The target is the YCII-related domain-containing protein from Corynebacterium.

Target sequence: MSKTIIVRTEIEIPGHPTAIHIAEMQELPPSEAQGGVQMCKMQRIIELAGTAEGDVVTGAGVIGGSNFQLNNEPNEVVPHPDTYADFPDIKAVVISAETFEGLWLEAGAKFPGLN

Starting binder sequence: QRKARRIIAKFLFHHALWVLKLPPDKEATIAYVKRRMDQVKRFFEKYGIELDQEEYDKVEERLEEYKRRQ

Computed backbone of the complex, before any changes:
């Protein structure tokens, strides 16, 4: 019933670098919905910066645990990423657990205490 | 309820409030925040959720303050 999803989100902000985040989250049951909007519980977060050579991990954190170089304090509960389709400046894509764990290993190498 | 819509509003306005703390491009920041305010209004309308006016007014106040400081 409870499902974990991992979403890579790009937020276009004119005059500023694109904000790139990867969020691992647990879908909450319909009983937790807010006004018909499904909610998710945040678990792990990676922040990225785009470069000519590709995306580079710049920050990471565990909800309720350690965090390192996160530009914004993460919310514990968020609207389901399906709602991001309503925002033209937001691009979101579900990524695989394998892809996420690779980036998490990179984050762990950069931030010894993350785990 | 009021608490529930507050959670959604805080999430949706997160980056708008964040960029108002960054000084690199005043015109782009103002445009972005205004667009996000409009998008959030449309989100609440689409899902039939009463807009959290307190959070909306907070963003508007921060935007006006930003305009004055620059």
């Amino acid at each position: 019933m409870s499902k974990t999803i991992i979403v890579r989100t790009e937020i276009e902000i004119p005059g500023h670098p694109t904000a790139i985040h990867i969020a691992e989250m647990q879908e909450l049951p319909p009983s937790e919905a807010q006004g018909g909007v499904q909610m998710c519980k945040m678990q792990r977060i990676i922040e990225l910066a785009g470069t000519a050579e590709g995306d580079v991990v710049t920050g990471a954190g565990v909800i309720g645990g350690s965090n390192f170089q996160l530009n914004n304090e993460p919310n514990e509960v968020v609207p389901h990423p399906d709602t991001y389709a309503d925002f033209p400046d937001i691009k979101a894509v579900v990524i695989s657990a394998e892809t996420f764990e690779g980036l998490w290993l990179e984050a762990g190498a950069k931030f010894p205490g993350l785990n | 309820q009021r608490k529930a819509r507050r959670i959604i509003a805080k999430f949706l306005f997160h980056h708008a409030l964040w960029v108002l703390k960054l000084p690199p491009d005043k015109e782009a920041t103002i445009a972005y925040v205004k667009r996000r305010m409009d998008q959030v209004k449309r989100f609440f309308e689409k899902y039939g959720i009463e807009l959290d006016q307190e959070e909306y007014d907070k963003v508007e106040e921060r935007l006006e303050e930003y305009k004055r400081r620059q």

All structures and outcomes described here are predicted by a model; none comes from an experiment.

Round 1 makes Ala4→Leu and Ile8→Tyr in the binder's first helix, and the variant is predicted to bind worse than the starting design, which remains the parent. In the parent, Ala4 rests against target Gln34, and Ile8 against target Met39 and Pro79. The model cannot place the variant with confidence. Both new side chains are larger, so crowding is plausible, though either could be responsible.

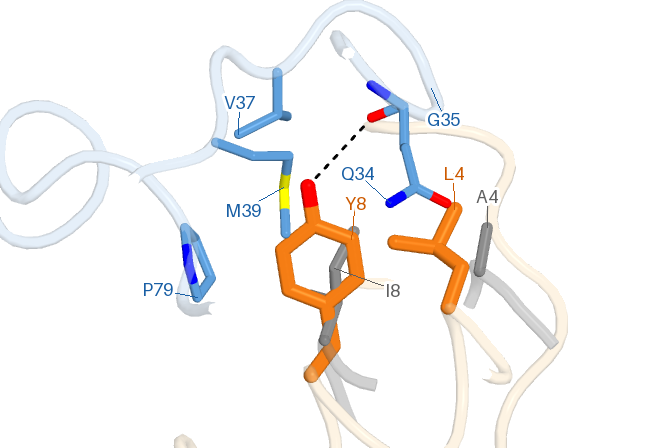
Ala4→Leu and Ile8→Tyr, with old side chains in gray, new ones in orange, and target residues including Gln34, Met39 and Pro79 in blue. The close-ups each come from a single predicted structure, whose polar contacts are dashed; a bond that most other predictions lack is treated as absent in the text.

Round 2 pairs Trp18→Tyr with Lys46→Tyr, and predicted binding is weaker. Trp18, in the first helix, covers target Ile13, Asn71 and Asn72, while Lys46, in the second, forms a salt bridge with target Asp86. Tyrosine offers a smaller ring at one site and no positive charge at the other. Either loss could matter, but there is no reliable pose to check.

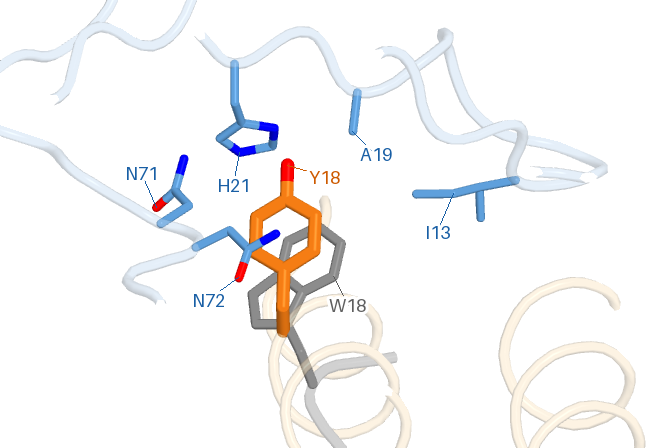
Trp18→Tyr near target Ile13, His21, Asn71 and Asn72.

Round 3 makes Leu12→Phe in the first helix, and the variant scores far above the parent. Leucine reaches only target Phe87, whereas phenylalanine meets Pro79, Tyr84, Phe87 and Ile90. The broad ring probably fills a hydrophobic, partly aromatic pocket that leucine leaves underfilled. Elsewhere, binder Val40 picks up target Phe87 and binder Ile8 picks up target Val37, while binder Trp18 and Pro24 lose contacts. This variant becomes the parent.

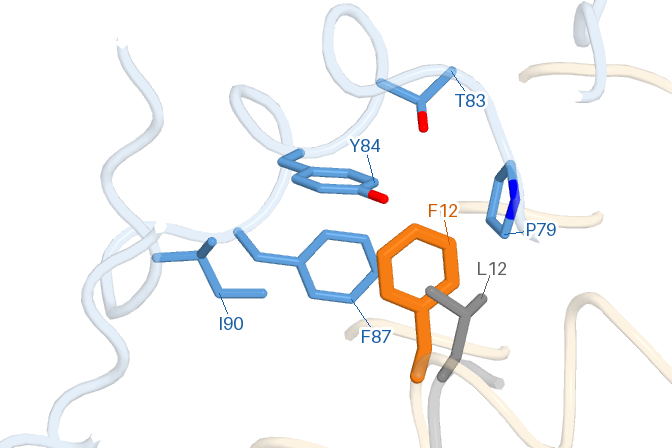
Leu12→Phe among target Pro79, Tyr84, Phe87 and Ile90.

Round 4 combines Phe11→Leu and Arg36→Glu, and by the model the result is far less likely to bind. In the parent, Phe11 of the first helix lies against target Val78, Pro79 and Tyr84. Arg36 of the second helix leans on target Phe87 and makes a salt bridge with Asp89. The variant has no dependable pose; the lost ring and the reversed charge are both reasonable suspects.

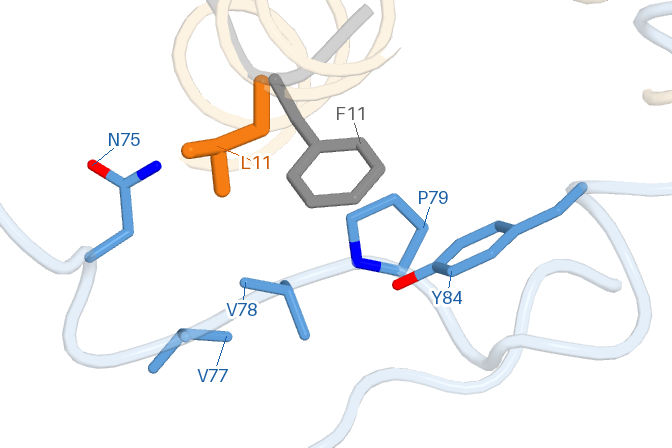
Phe11→Leu laid onto the parent's pose, beside target Val78, Pro79 and Tyr84.

In round 5, Phe11→Met and Phe43→Tyr give much weaker predicted binding. The parent's Phe43, in the second helix, sits among target Val37, Thr83, Asp86 and Phe87, where an added hydroxyl may be hard to accommodate. Methionine, meanwhile, replaces the flat ring at binder position 11 with a flexible chain. The model settles on no clear arrangement, and the two effects cannot be separated.

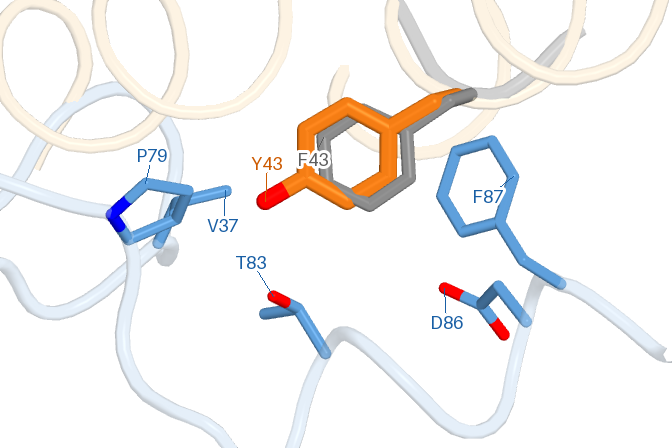
Phe43→Tyr laid onto the parent's pose, near target Val37, Thr83, Asp86 and Phe87.

Round 6 tries Val19→Phe with Lys46→Arg and scores below the parent. Phe19, in the first helix, keeps valine's contact with target Ile13 and extends to Pro14 and His16. Arg46 retains the salt bridge to target Asp86 but no longer packs against it, and binder Tyr47 loses its hydrogen bond to that aspartate. A looser fit around Asp86 may outweigh the added contacts, or the larger ring may itself be unfavorable.

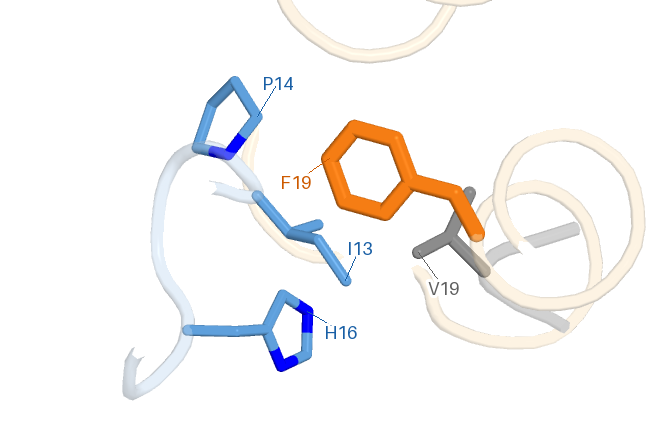
Val19→Phe beside target Ile13, Pro14 and His16.

Round 7 makes Phe12→Leu and Gln39→Ile, and the variant is predicted to bind far worse. Leu12 touches only target Phe87, giving up Pro79, Tyr84 and Ile90. Ile39, in the second helix, keeps glutamine's contact with target Phe87 and adds Pro88. Because the first substitution undoes round 3, the underfilled pocket is the likely main cause, and Ile39 evidently does not make up for it.

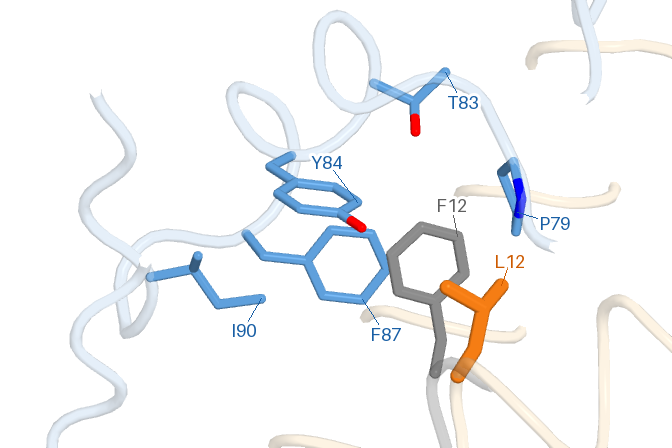
Phe12→Leu with target Pro79, Tyr84, Phe87 and Ile90.

Round 8 makes His14→Gln in the first helix, and predicted binding is about unchanged. Histidine packs against target Asn72 and hydrogen bonds to it. Glutamine keeps the packing but bonds instead to target Asn75 and the backbone of Glu73. This looks like an even trade on a polar loop, where any new hydrogen bond must compete with water. The parent keeps His14.

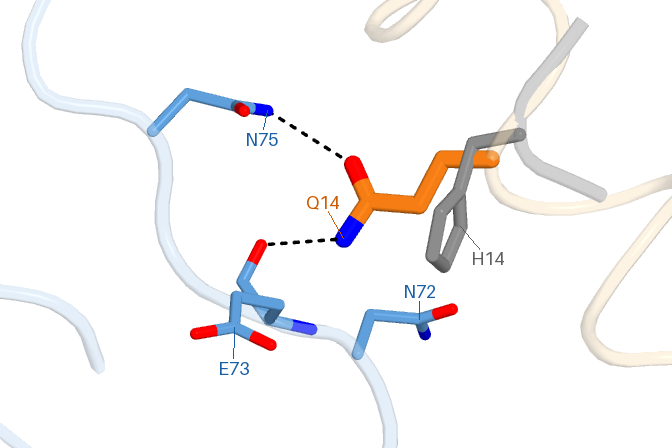
His14→Gln next to target Asn72, Glu73 and Asn75.

With Phe43→Met in round 9, the design is less likely to bind, by the model. Methionine still reaches target Thr83 and Phe87 but loses the ring's contacts with Val37 and Asp86. Hydrophobic character alone seems insufficient here: the width of phenylalanine probably lets it span two separate stretches of the target chain.

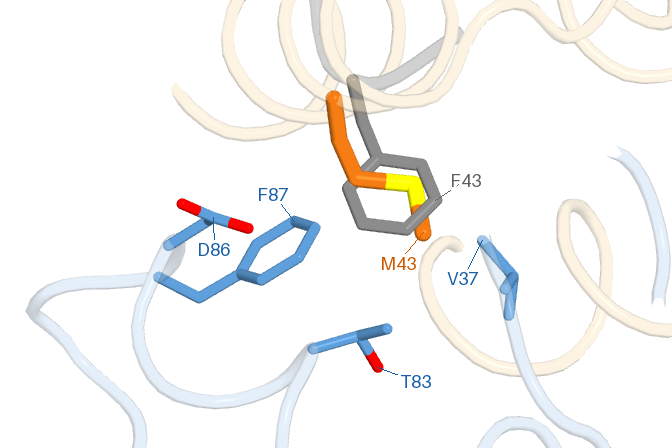
Phe43→Met among target Val37, Thr83, Asp86 and Phe87.

Round 10 joins Phe11→Leu to Arg36→Ile, and the pair scores far below the parent. No trustworthy pose emerges. Leucine removes the ring that lies on target Val78, Pro79 and Tyr84, and isoleucine cannot form a salt bridge with target Asp89. Unlike round 4, this variant adds no negative charge, so a large drop does not require repulsion from a glutamate.

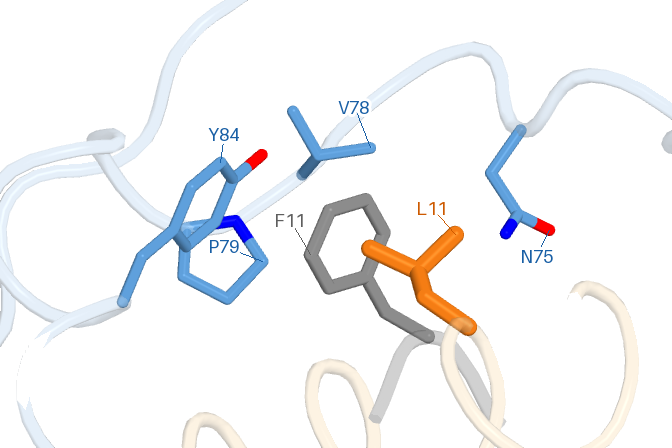
Phe11→Leu near target Asn75, Val78, Pro79 and Tyr84.

Round 11 introduces Ile7→Thr and Arg36→Glu, and predicted binding is far weaker. Ile7, in the first helix, rests on target Val77, whereas threonine only grazes Val77 and Met39. Glu36 puts a negative charge close to target Asp89, where arginine makes a salt bridge. Repulsion is a natural explanation, although the loss of packing at position 7 may contribute.

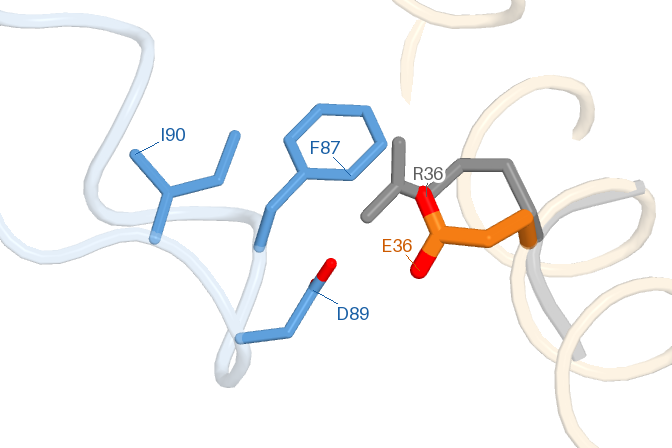
Arg36→Glu beside target Phe87, Asp89 and Ile90.

Round 12 makes Arg36→Tyr alone, which is predicted to bind worse. Tyrosine preserves the packing against target Phe87 but not the salt bridge with Asp89. Other contacts shift too, with binder Phe12 losing target Tyr84. This single substitution suggests that arginine's charge contributes something that packing cannot replace.

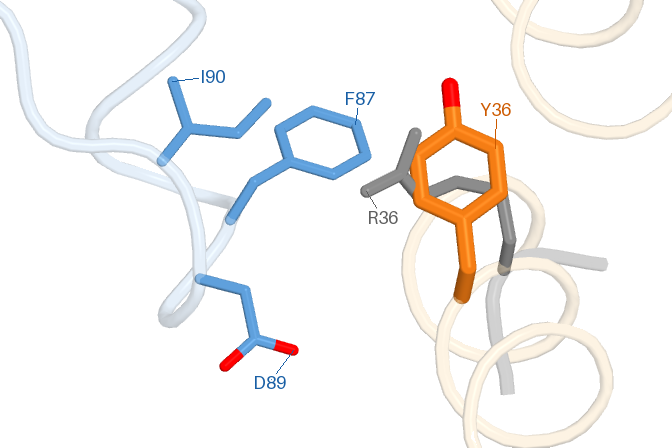
Arg36→Tyr with target Phe87, Asp89 and Ile90.

In round 13, Phe12→Asp and Lys46→His leave the design far less likely to bind, by the model. Its placement is uncertain, so the explanation rests on the parent. Aspartate would bring a charge into the pocket formed by target Pro79, Tyr84, Phe87 and Ile90, where shedding its water should be costly. Histidine, mostly neutral, would also be a poorer partner than lysine for target Asp86.

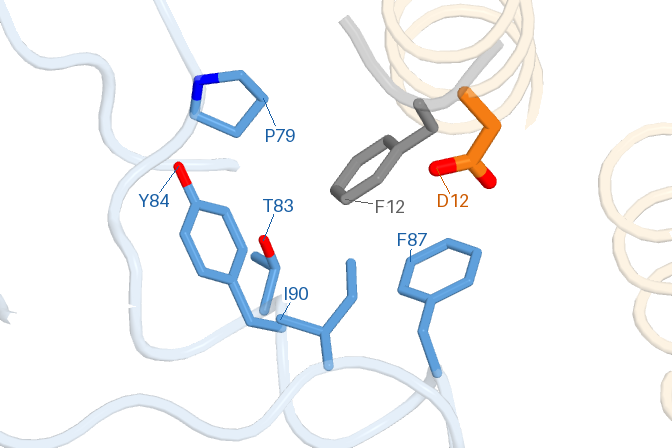
Phe12→Asp among target Pro79, Tyr84, Phe87 and Ile90.

Round 14 makes Val40→Trp in the second helix, and the variant scores far below the parent. Valine touches target Phe87, which is also surrounded by binder Phe12, Arg36, Gln39 and Phe43. The model finds no convincing way to seat the variant, probably because this crowded spot has no room for an indole ring.

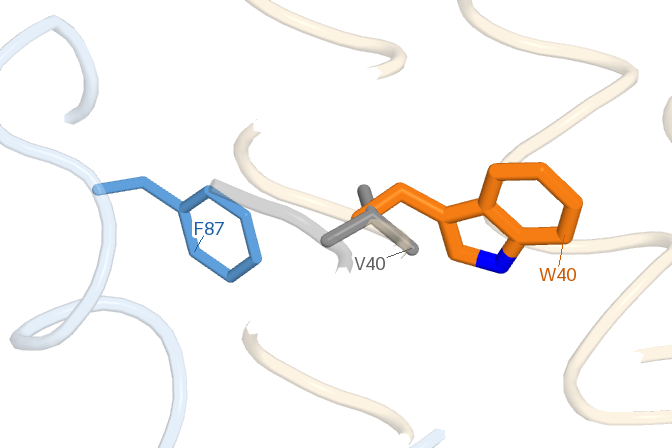
Val40→Trp next to target Phe87.

Round 15 brings Gln1→Ser and Pro24→Leu, and predicted binding is stronger. At the binder's N-terminus, Gln1 only brushes target Gln34, while Ser1 hydrogen bonds to it through its own backbone. In the loop between the helices, Pro24 has no consistent target contact, while Leu24 lies against target His16. Binder Tyr32 also gains a hydrogen bond to target Asp89, though that bond appears in lower-scoring variants too. Either substitution may help secure an edge of the interface, and both pass into the new parent.

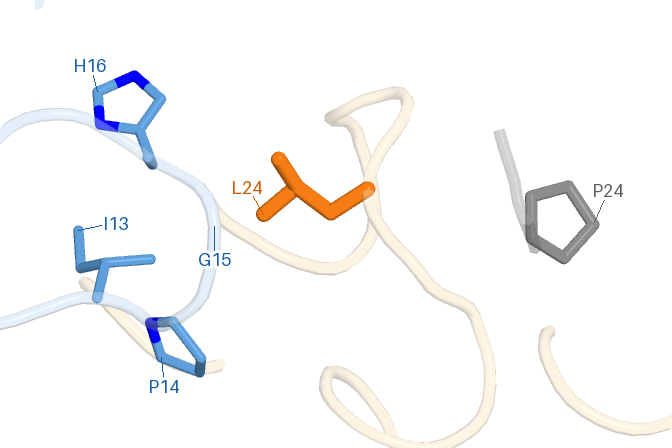
Pro24→Leu near target Ile13, Pro14, Gly15 and His16, with the old binder laid onto the new pose.

Round 16 tries Tyr47→Arg in the second helix and scores about level with the parent. Tyrosine touches target Val37 and hydrogen bonds to Asp86. Arginine exchanges these for a salt bridge with Asp86, and binder Lys46 stops packing against that residue. The new charge pair seems only to offset the lost contacts, and Tyr47 stays.

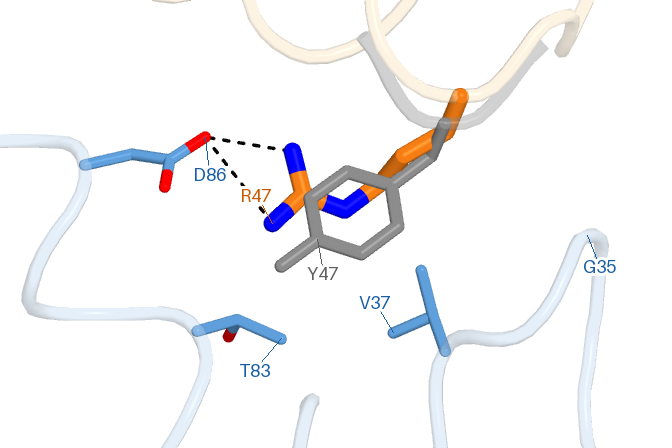
Tyr47→Arg beside target Gly35, Val37, Thr83 and Asp86.

Round 17 combines Val19→Asn and Tyr32→Phe, and the variant is predicted to bind worse. Asn19 still meets target Ile13, but sets a polar amide beside that hydrophobic side chain. Phe32, in the second helix, stays on target Pro14 but lacks the hydroxyl that bonds to Asp89. Either the polarity mismatch or the missing hydrogen bond could account for the decline.

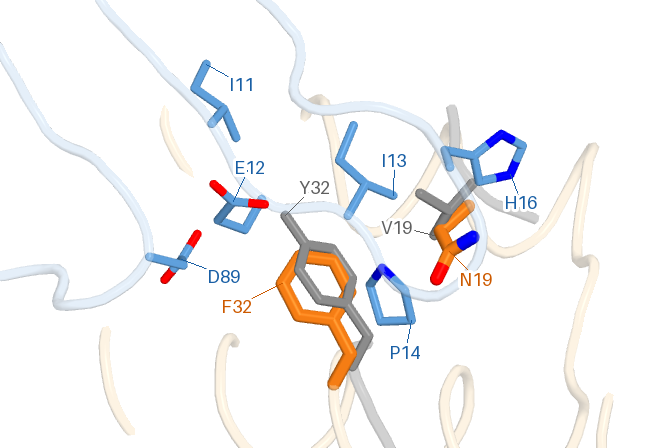
Val19→Asn and Tyr32→Phe near target Ile13, Pro14, His16 and Asp89.

With Phe12→Ile and Arg35→Ser in round 18, predicted binding is much weaker. Ile12 keeps only target Phe87, losing Pro79 and Tyr84, and binder Arg36 and Val40 both slip off Phe87. Binder position 35 makes no lasting target contact as either arginine or serine. The resemblance to Leu12 points to the missing ring, although an indirect effect of serine on the second helix cannot be excluded.

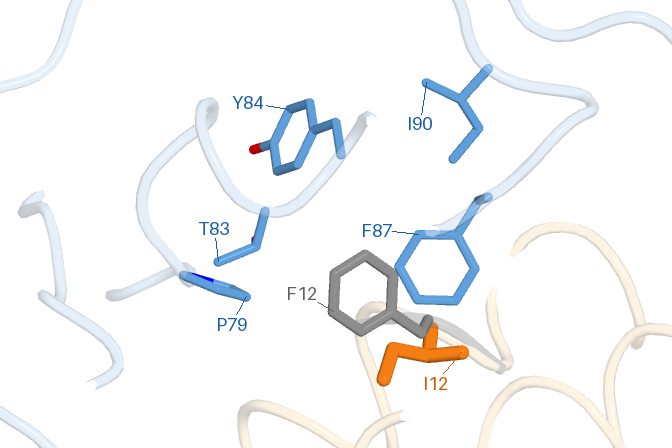
Phe12→Ile with target Pro79, Tyr84, Phe87 and Ile90.

Round 19 pairs Ile7→Ala with His14→Gln, and by the model the variant is more likely to bind. Ala7 keeps the contact with target Val77 and gives up Met39. Gln14 again rests on target Asn72 and hydrogen bonds to Asn75 and the backbone of Glu73. Nearby, binder Phe12 regains target Ile90, and binder His15 meets target His21. His14→Gln alone makes little difference on an earlier parent, so the smaller Ala7, or the combination, may let the first helix settle more snugly. Both substitutions are kept.

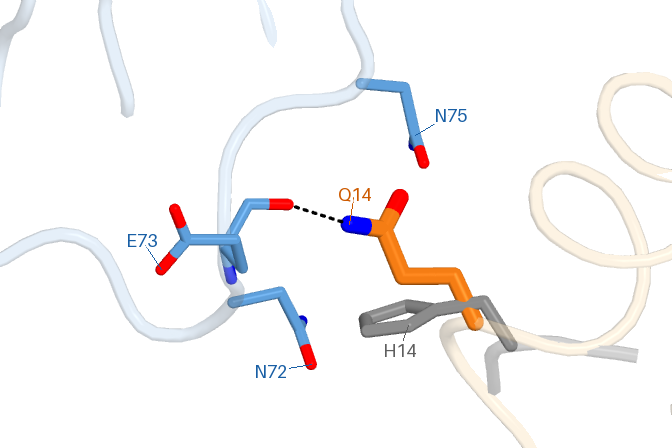
His14→Gln beside target Asn72, Glu73 and Asn75.

The round 19 variant is the best of the series and is predicted to bind far better than the starting design, with a confidently modelled interface. It carries Gln1→Ser, Ile7→Ala, Leu12→Phe, His14→Gln and Pro24→Leu.

Final binder sequence: SRKARRAIAKFFFQHALWVLKLPLDKEATIAYVKRRMDQVKRFFEKYGIELDQEEYDKVEERLEEYKRRQ

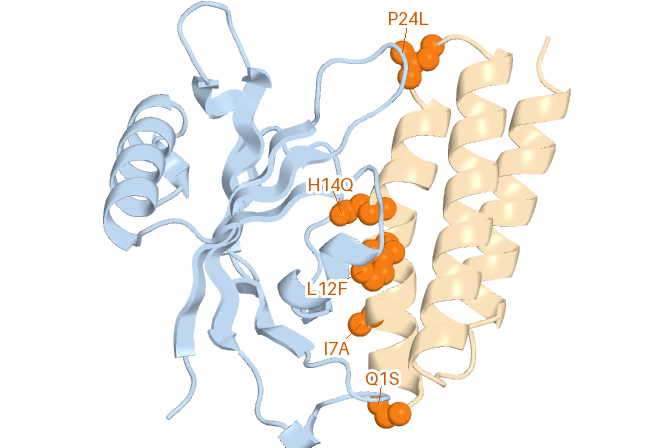
The whole final complex, with the target in pale blue, the binder in pale orange and the side chains that differ from the start as orange spheres.

Against this target, the predictions favor an aromatic core on the patch around target Pro79, Tyr84 and Phe87. Binder Phe12 has the clearest support, as designs with leucine, isoleucine or aspartate there all score far lower. Binder Phe43 is preferred to methionine, and position 40 suits a compact valine far better than tryptophan. Phe11 also looks worth keeping, though it is only ever replaced alongside another substitution.

Beside that core, the predictions favor positive charges and hydrogen bond donors facing the target's aspartates: binder Arg36 and Tyr32 for target Asp89, and binder Lys46 with tyrosine or arginine at position 47 for target Asp86. Toward the edges, they favor the binder pairs Ser1 with Leu24 and Ala7 with Gln14, with Trp18 and Val19 retained against target Ile13. The changes they argue against are losing a core ring, putting a charge at position 12, adding bulk at position 40, removing or reversing the charge at position 36, and enlarging positions 4 and 8 together.